Engineer: The target is a DUF5348 domain-containing protein from Eubacteriales, possibly just one domain of it. Its sequence: MKKALQIEYEPERDRLTLDGWDIHCGQPLEVLLPDQLNGGTWREISIEYSYAKGWYIPGHQEVNPIGLWAREREV

The starting nanobody: QVQLQESGGGLVQPGGSLRLSCAASGRTFGIVLMSWFRQAPGKEREFVAVAGLSNFPKFYADSVQGRFTVSRDDAKNTVYLQMNSLKPEDTAVYYCAIIILRSDGTLEFYWGQGTQVTVSA

Structure prediction before any mutation:
Amino acid sequence: MKKALQIEYEPERDRLTLDGWDIHCGQPLEVLLPDQLNGGTWREISIEYSYAKGWYIPGHQEVNPIGLWAREREV
Amino acid sequence: QVQLQESGGGLVQPGGSLRLSCAASGRTFGIVLMSWFRQAPGKEREFVAVAGLSNFPKFYADSVQGRFTVSRDDAKNTVYLQMNSLKPEDTAVYYCAIIILRSDGTLEFYWGQGTQVTVSA
């Protein structure tokens, strides 16, 4: 069973966290995203950083990572 | 149990507007996504729009982008679809759907009974 929590942002450190742990660029996560079949599904993604965009999800650049429901990918 | 009740469908002329509503009741704790789908006669159900939490961007099917607006009233567990510049191609039964994330990580999907929208001269 994977624990799902909302991605949080710590402005003083400019870091995203999940369950109190920093999310690193390239770290695989599953996030709940919209989907055309059922309205939403877990999608495997990673989070990246750029100066122009800040924290973002490649392939879903219109989606703000802060507040998304996320869980660690099961190994 | 969760029950969804759609309302606001009807007959409208091309270029007209309608506003659909869908209220969720029952065991509604944990609603994360509220969405609209539609099904025209003889066609498969297709996605229309979805609204997530307040800081989550709304998504629309290409065919309705710029004409339809989805919104939520979370205090009432209600999702709305404002439909402007309606075309005959928008004629369909419109279904409300919600996704509930339970504490064990399970996603539960609930569908409404649908409301008919007919766009005809």

Where does it sit?

Analyst: On the target's loop from P34 to G40 and nearby strand residues, including L32, W42 and W69. All structures and outcomes here are computed, not measured. Numbering runs sequentially along each chain, without an antibody scheme.

Engineer: How does the binder mutation L101W fare? That CDR3 leucine rests on the target's W69.

Analyst: It is predicted to be damaging. The model cannot place the mutant reliably; tryptophan may be too bulky here.

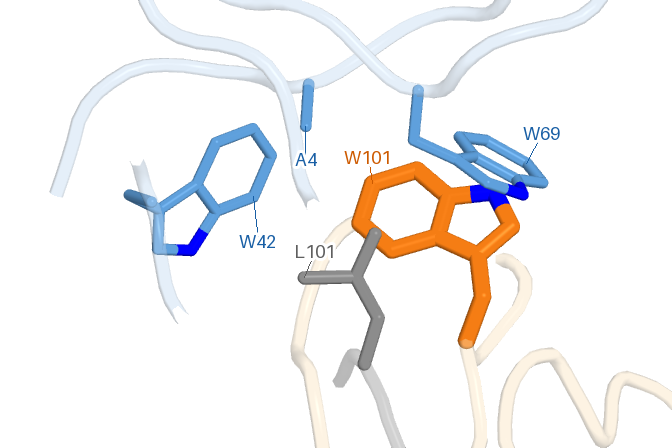
L101W beside target A4, W42 and W69, with the old side chain gray, the new one orange and target residues blue. Each close-up shows one of several predicted models, with close polar atoms joined by dashes; the text follows the consensus of the predictions, so the two can differ.

Engineer: And F59V+I99L? F59 in CDR2 touches target P34, E62 and V63; I99 in CDR3 lies against target G39 and G40.

Analyst: This mutant is expected to be a weaker binder. Its placement is uncertain, and either the lost ring or the altered branching could be responsible.

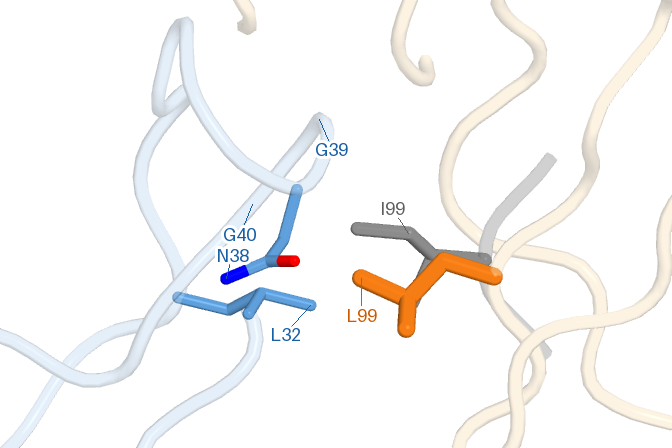
I99L near target L32, N38, G39 and G40.

Engineer: What about L107F, where a CDR3 leucine meets target L32 and W42?

Analyst: By the model, it is less likely to bind. No dependable complex emerges; perhaps a rigid ring fits that spot poorly.

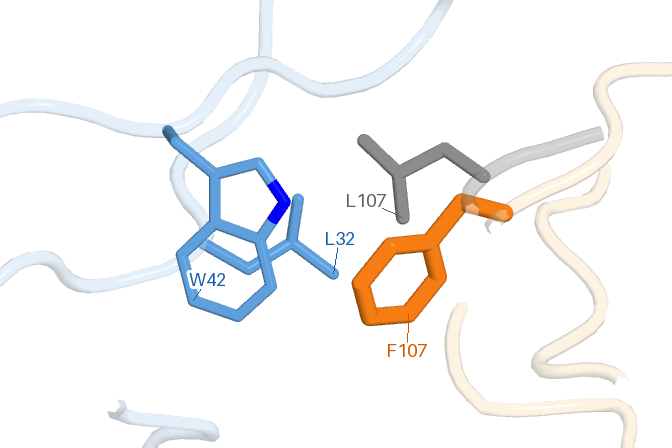
L107F with target L32 and W42.

Engineer: D104L+T106S, both in CDR3? D104 grazes target M1, and T106 has no lasting contact.

Analyst: The pair is predicted to be tolerated, with no clear gain, and is not kept. L104 only brushes target M1 and K2, and S106 stays free, so little seems to change.

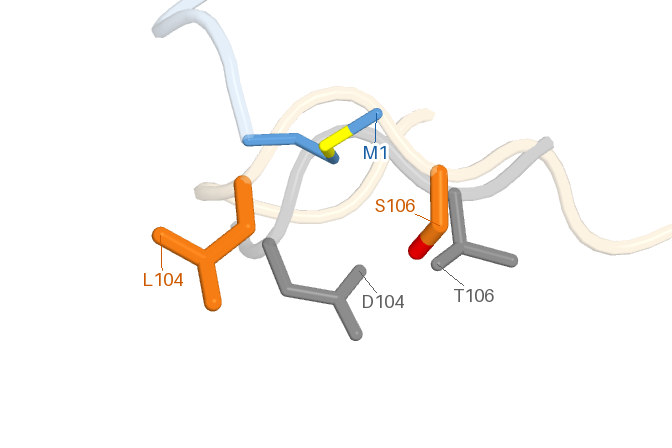
D104L+T106S near target M1.

Engineer: L33S? The binder's L33, in CDR1, leans on the target's L32.

Analyst: Expect a much weaker binder, with no trustworthy placement. Small, polar serine probably leaves a hydrophobic patch uncovered.

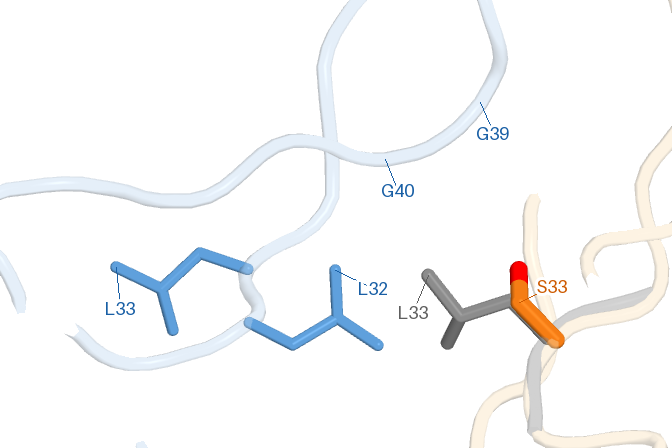
L33S, laid onto the earlier design's pose, with target L32, L33, G39 and G40.

Engineer: What does I99E do to the isoleucine's spot against target G39 and G40?

Analyst: The prediction is that it is damaging. The complex is unresolved, but glycines offer no countercharge, so burying glutamate there is plausibly costly.

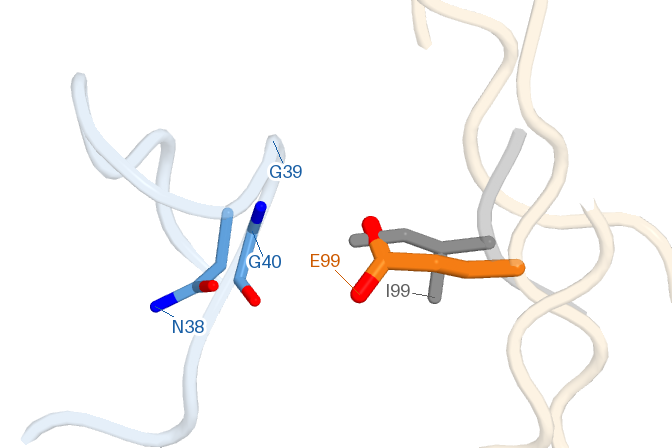
I99E beside target N38, G39 and G40.

Engineer: V50R? This CDR2 valine contacts target P34.

Analyst: That mutant is far less likely to bind, by the model, which finds no convincing arrangement. A long, charged arginine presumably cannot fit where valine meets proline.

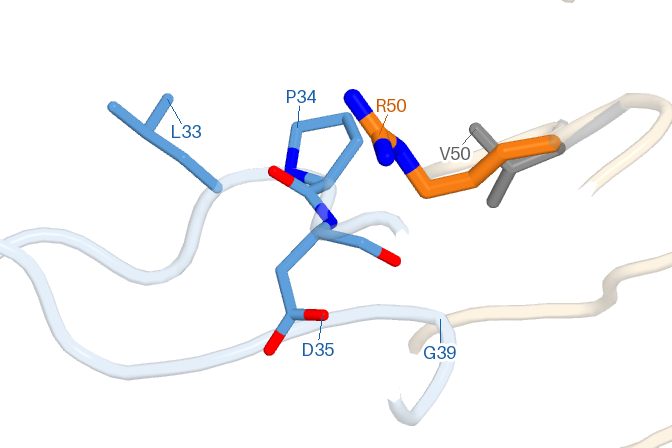
V50R, laid onto the earlier design's pose, with target L33, P34, D35 and G39.

Engineer: And V32L in CDR1, where valine touches target L32 and W69?

Analyst: It is expected to be a weaker binder. Without a reliable structure the cause is unclear, though even one extra carbon may crowd this spot.

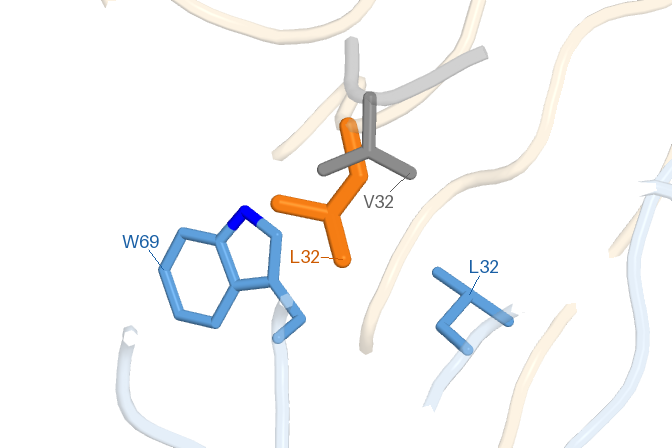
V32L against target L32 and W69.

Engineer: G105S? This CDR3 glycine only skims target W42 and R71.

Analyst: It is predicted to be advantageous and becomes the working design. The backbone at 105 hydrogen-bonds to both residues, and the serine side chain also bonds to R71. Binder L101 gains target W42 and L107 gains T41, while F59 loses E62. The hydroxyl probably helps anchor the loop.

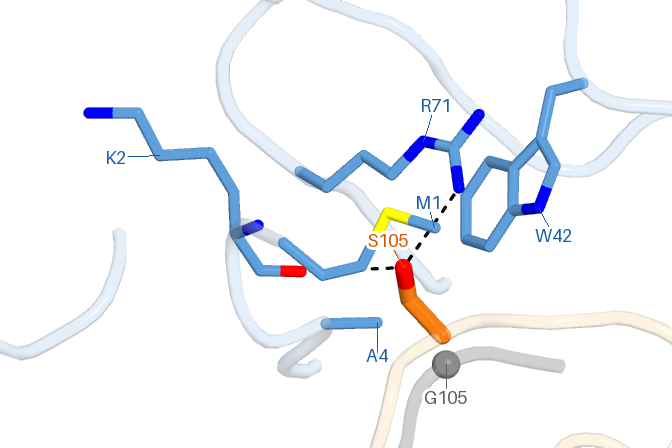
G105S among target M1, K2, A4, W42 and R71.

Engineer: L33F+L53W? Binder L33 touches target L32, while L53 in CDR2 only just reaches target Q6 and W69.

Analyst: This is expected to be a much stronger binder, and both mutations are carried forward. F33 spreads over target L32, L33, P34 and G40, though binder F56 loses target L33. W53 lies against target L68 and W69 and hydrogen-bonds to the G67 backbone. The rings likely cover hydrophobic surface more fully, but their contributions cannot be separated.

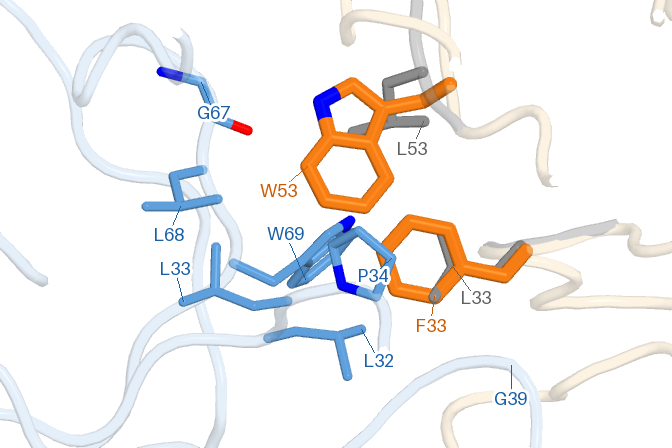
L33F+L53W with target L32, L33, P34, G67, L68 and W69.

Engineer: F33R, replacing the ring on target L32, L33, P34 and G40?

Analyst: Severely damaging, the model predicts, and it settles on no credible complex. Like serine, arginine seems too polar for this patch.

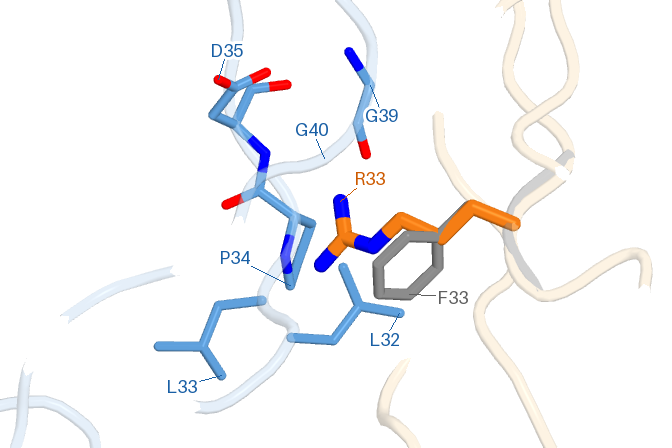
F33R, laid onto the earlier design's pose, near target L32, L33, P34 and G40.

Engineer: L101M? The leucine now touches target A4, W42 and W69.

Analyst: It is predicted to be tolerated, but the working design keeps leucine. Methionine holds the same contacts, and binder F59 picks up target V63. A flexible hydrophobic chain apparently fits where tryptophan does not.

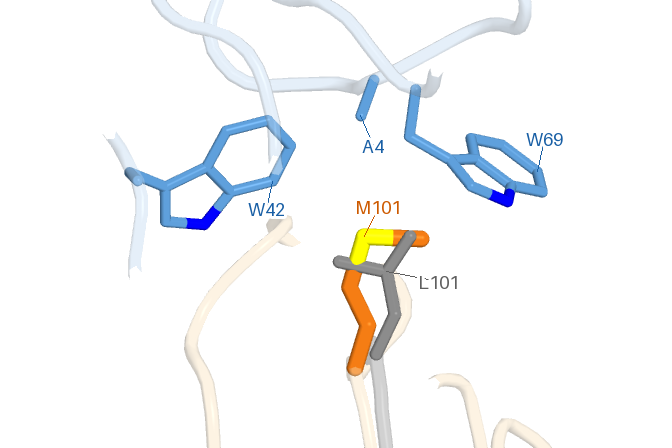
L101M with target A4, W42 and W69.

Engineer: What about S54N, at a CDR2 serine with no persistent target contact?

Analyst: By the model, it is about as likely to bind, so serine stays. Asparagine also makes no lasting contact, which probably explains the indifference.

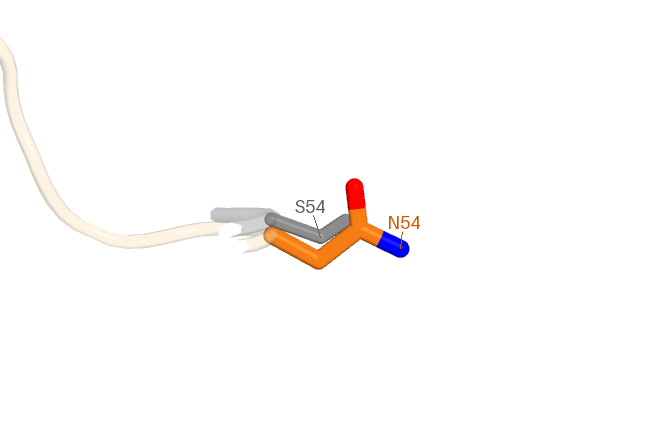
S54N, with no target residue close enough to draw.

Engineer: D104L alone? The aspartate now sits against target M1.

Analyst: It is expected to be a stronger binder and becomes the working design. L104 contacts target K3 and forms a backbone-to-backbone hydrogen bond with A4. Binder S105 gains contact with target M1 and W42 but loses its backbone bond to R71, and L101 loses W42. Leucine may suit the hydrocarbon stem of K3. Since D104L+T106S was neutral earlier, the benefit may depend on context, perhaps on S105.

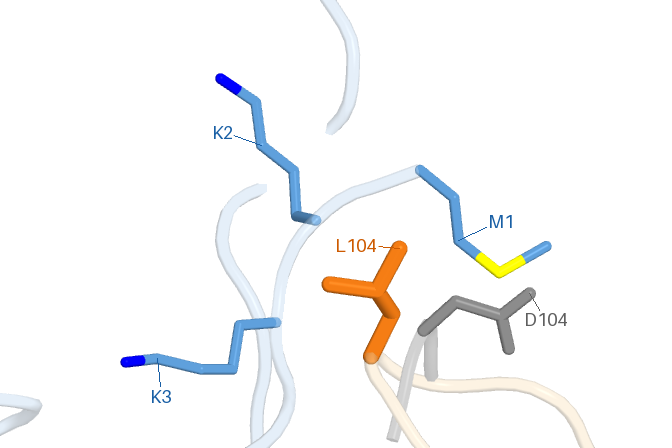
D104L beside target M1, K2 and K3.

Engineer: S105G? The serine touches target M1, A4, W42 and R71, with hydrogen bonds to W42, R71 and the K2 backbone.

Analyst: This reversal is predicted to be damaging. Glycine makes only backbone bonds to target W42 and R71. Binder L101 regains W42, but L104 loses both K3 and A4, suggesting that serine positions its neighbor.

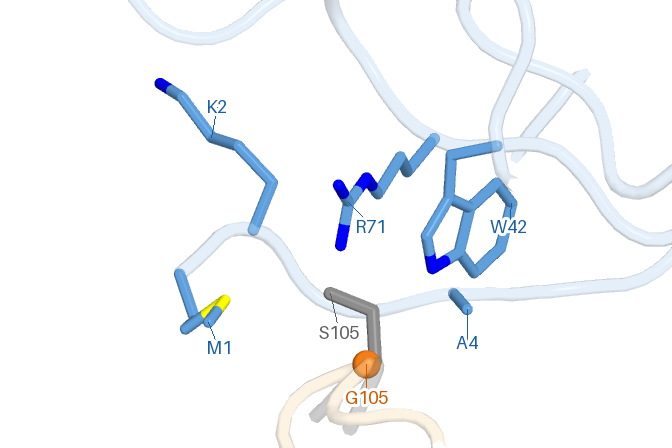
S105G among target M1, K2, A4, W42 and R71.

Engineer: F33L+L104D? F33 covers target L32, L33, P34 and G40; L104 touches target K3 and bonds to A4.

Analyst: The model makes this mutant less likely to bind. Binder L33 reaches only target L32, D104 merely brushes M1 and K2, and S105 loses M1. Binder W53 regains its G67 bond and L101 its W42 contact, evidently without compensating. Either reversal could contribute.

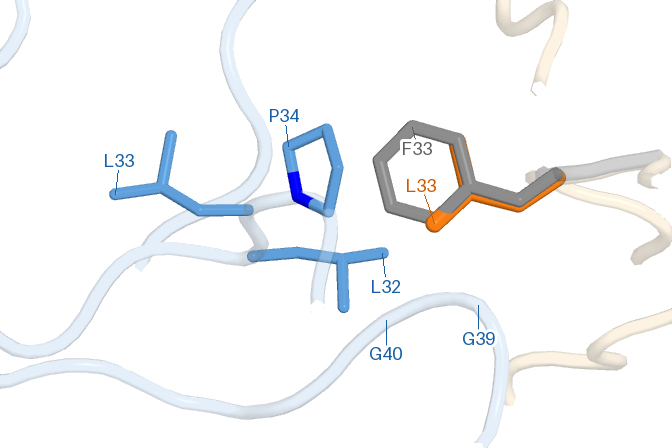
F33L with target L32, L33, P34, G39 and G40.

Engineer: S105W, replacing the serine bonded to target K2, W42 and R71?

Analyst: A weaker binder is expected. Tryptophan lies against target M1, K2 and K3, and binder L104 reaches W69, but the hydrogen bonds at 105 vanish. Bulk seems a poor substitute for them.

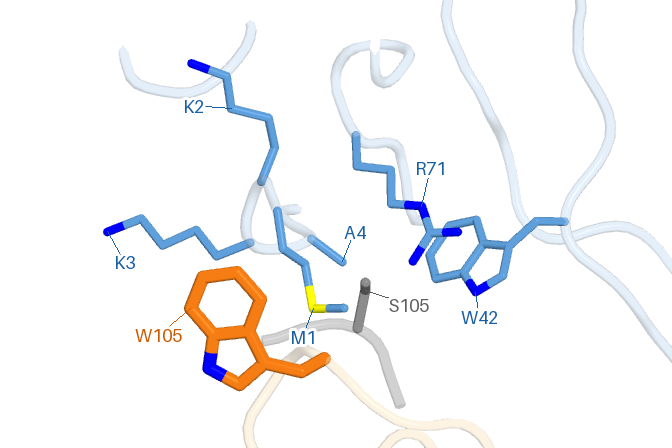
S105W near target M1, K2, K3, W42 and R71.

Engineer: L104I+S105N? L104 engages target K3 and A4, and S105 links the target's N-terminus with W42 and R71.

Analyst: The pair is predicted to be highly damaging. I104 touches only target M1. N105 keeps M1 and the bonds to K2 and R71 but loses A4 and W42. Binder F37, F56 and L101 lose target N38, V63 and A4, respectively. The loop may be reshaped, though neither mutation is isolated.

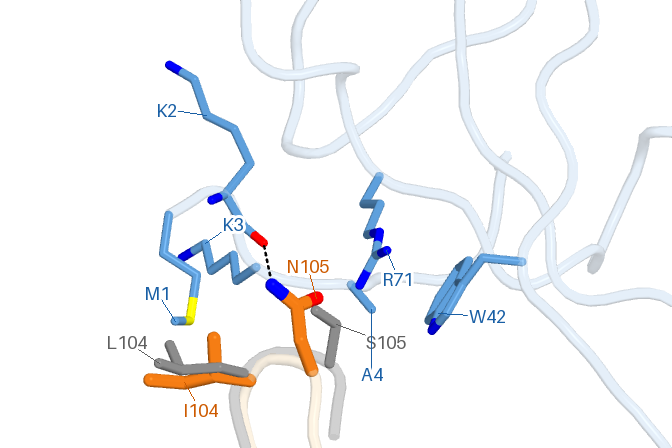
L104I+S105N among target M1, K2, K3, A4, W42 and R71.

Engineer: Which design comes out best overall?

Analyst: The one carrying L33F+L53W+D104L+G105S. It is expected to be a much stronger binder than the start, with a confidently modelled interface. Its sequence: QVQLQESGGGLVQPGGSLRLSCAASGRTFGIVFMSWFRQAPGKEREFVAVAGWSNFPKFYADSVQGRFTVSRDDAKNTVYLQMNSLKPEDTAVYYCAIIILRSLSTLEFYWGQGTQVTVSA

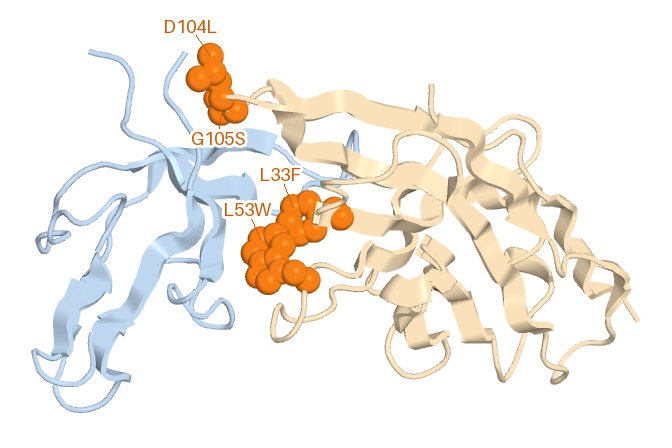
The final complex, with the target pale blue, the binder pale orange and side chains differing from the start as orange spheres.

Engineer: So what does this target want from a binder?

Analyst: The predictions favor a closely fitted hydrophobic face with a polar anchor. Aromatic F33 and W53, favored as a pair, cover the target's L32 to P34 stretch and its L68 and W69. Small, polar S105 bonds to target K2, W42 and R71, helping L104 meet the N-terminus. Binder positions 32 and 50 favor valine, 99 isoleucine, 107 leucine, and 101 leucine or methionine.

Binder F56, P57 and F59 cover the region around target P34 and V63, while framework F37, R45 and F47, with CDR3 F109, hold the Q36 to G39 loop. Most of those are untested by mutation.

The predictions argue against polar or charged replacements at binder positions 33, 50 and 99, extra bulk at 32, aromatic rings at 101, 105 and 107, and glycine at 105. Position 54, away from the contacts, accepts either serine or asparagine.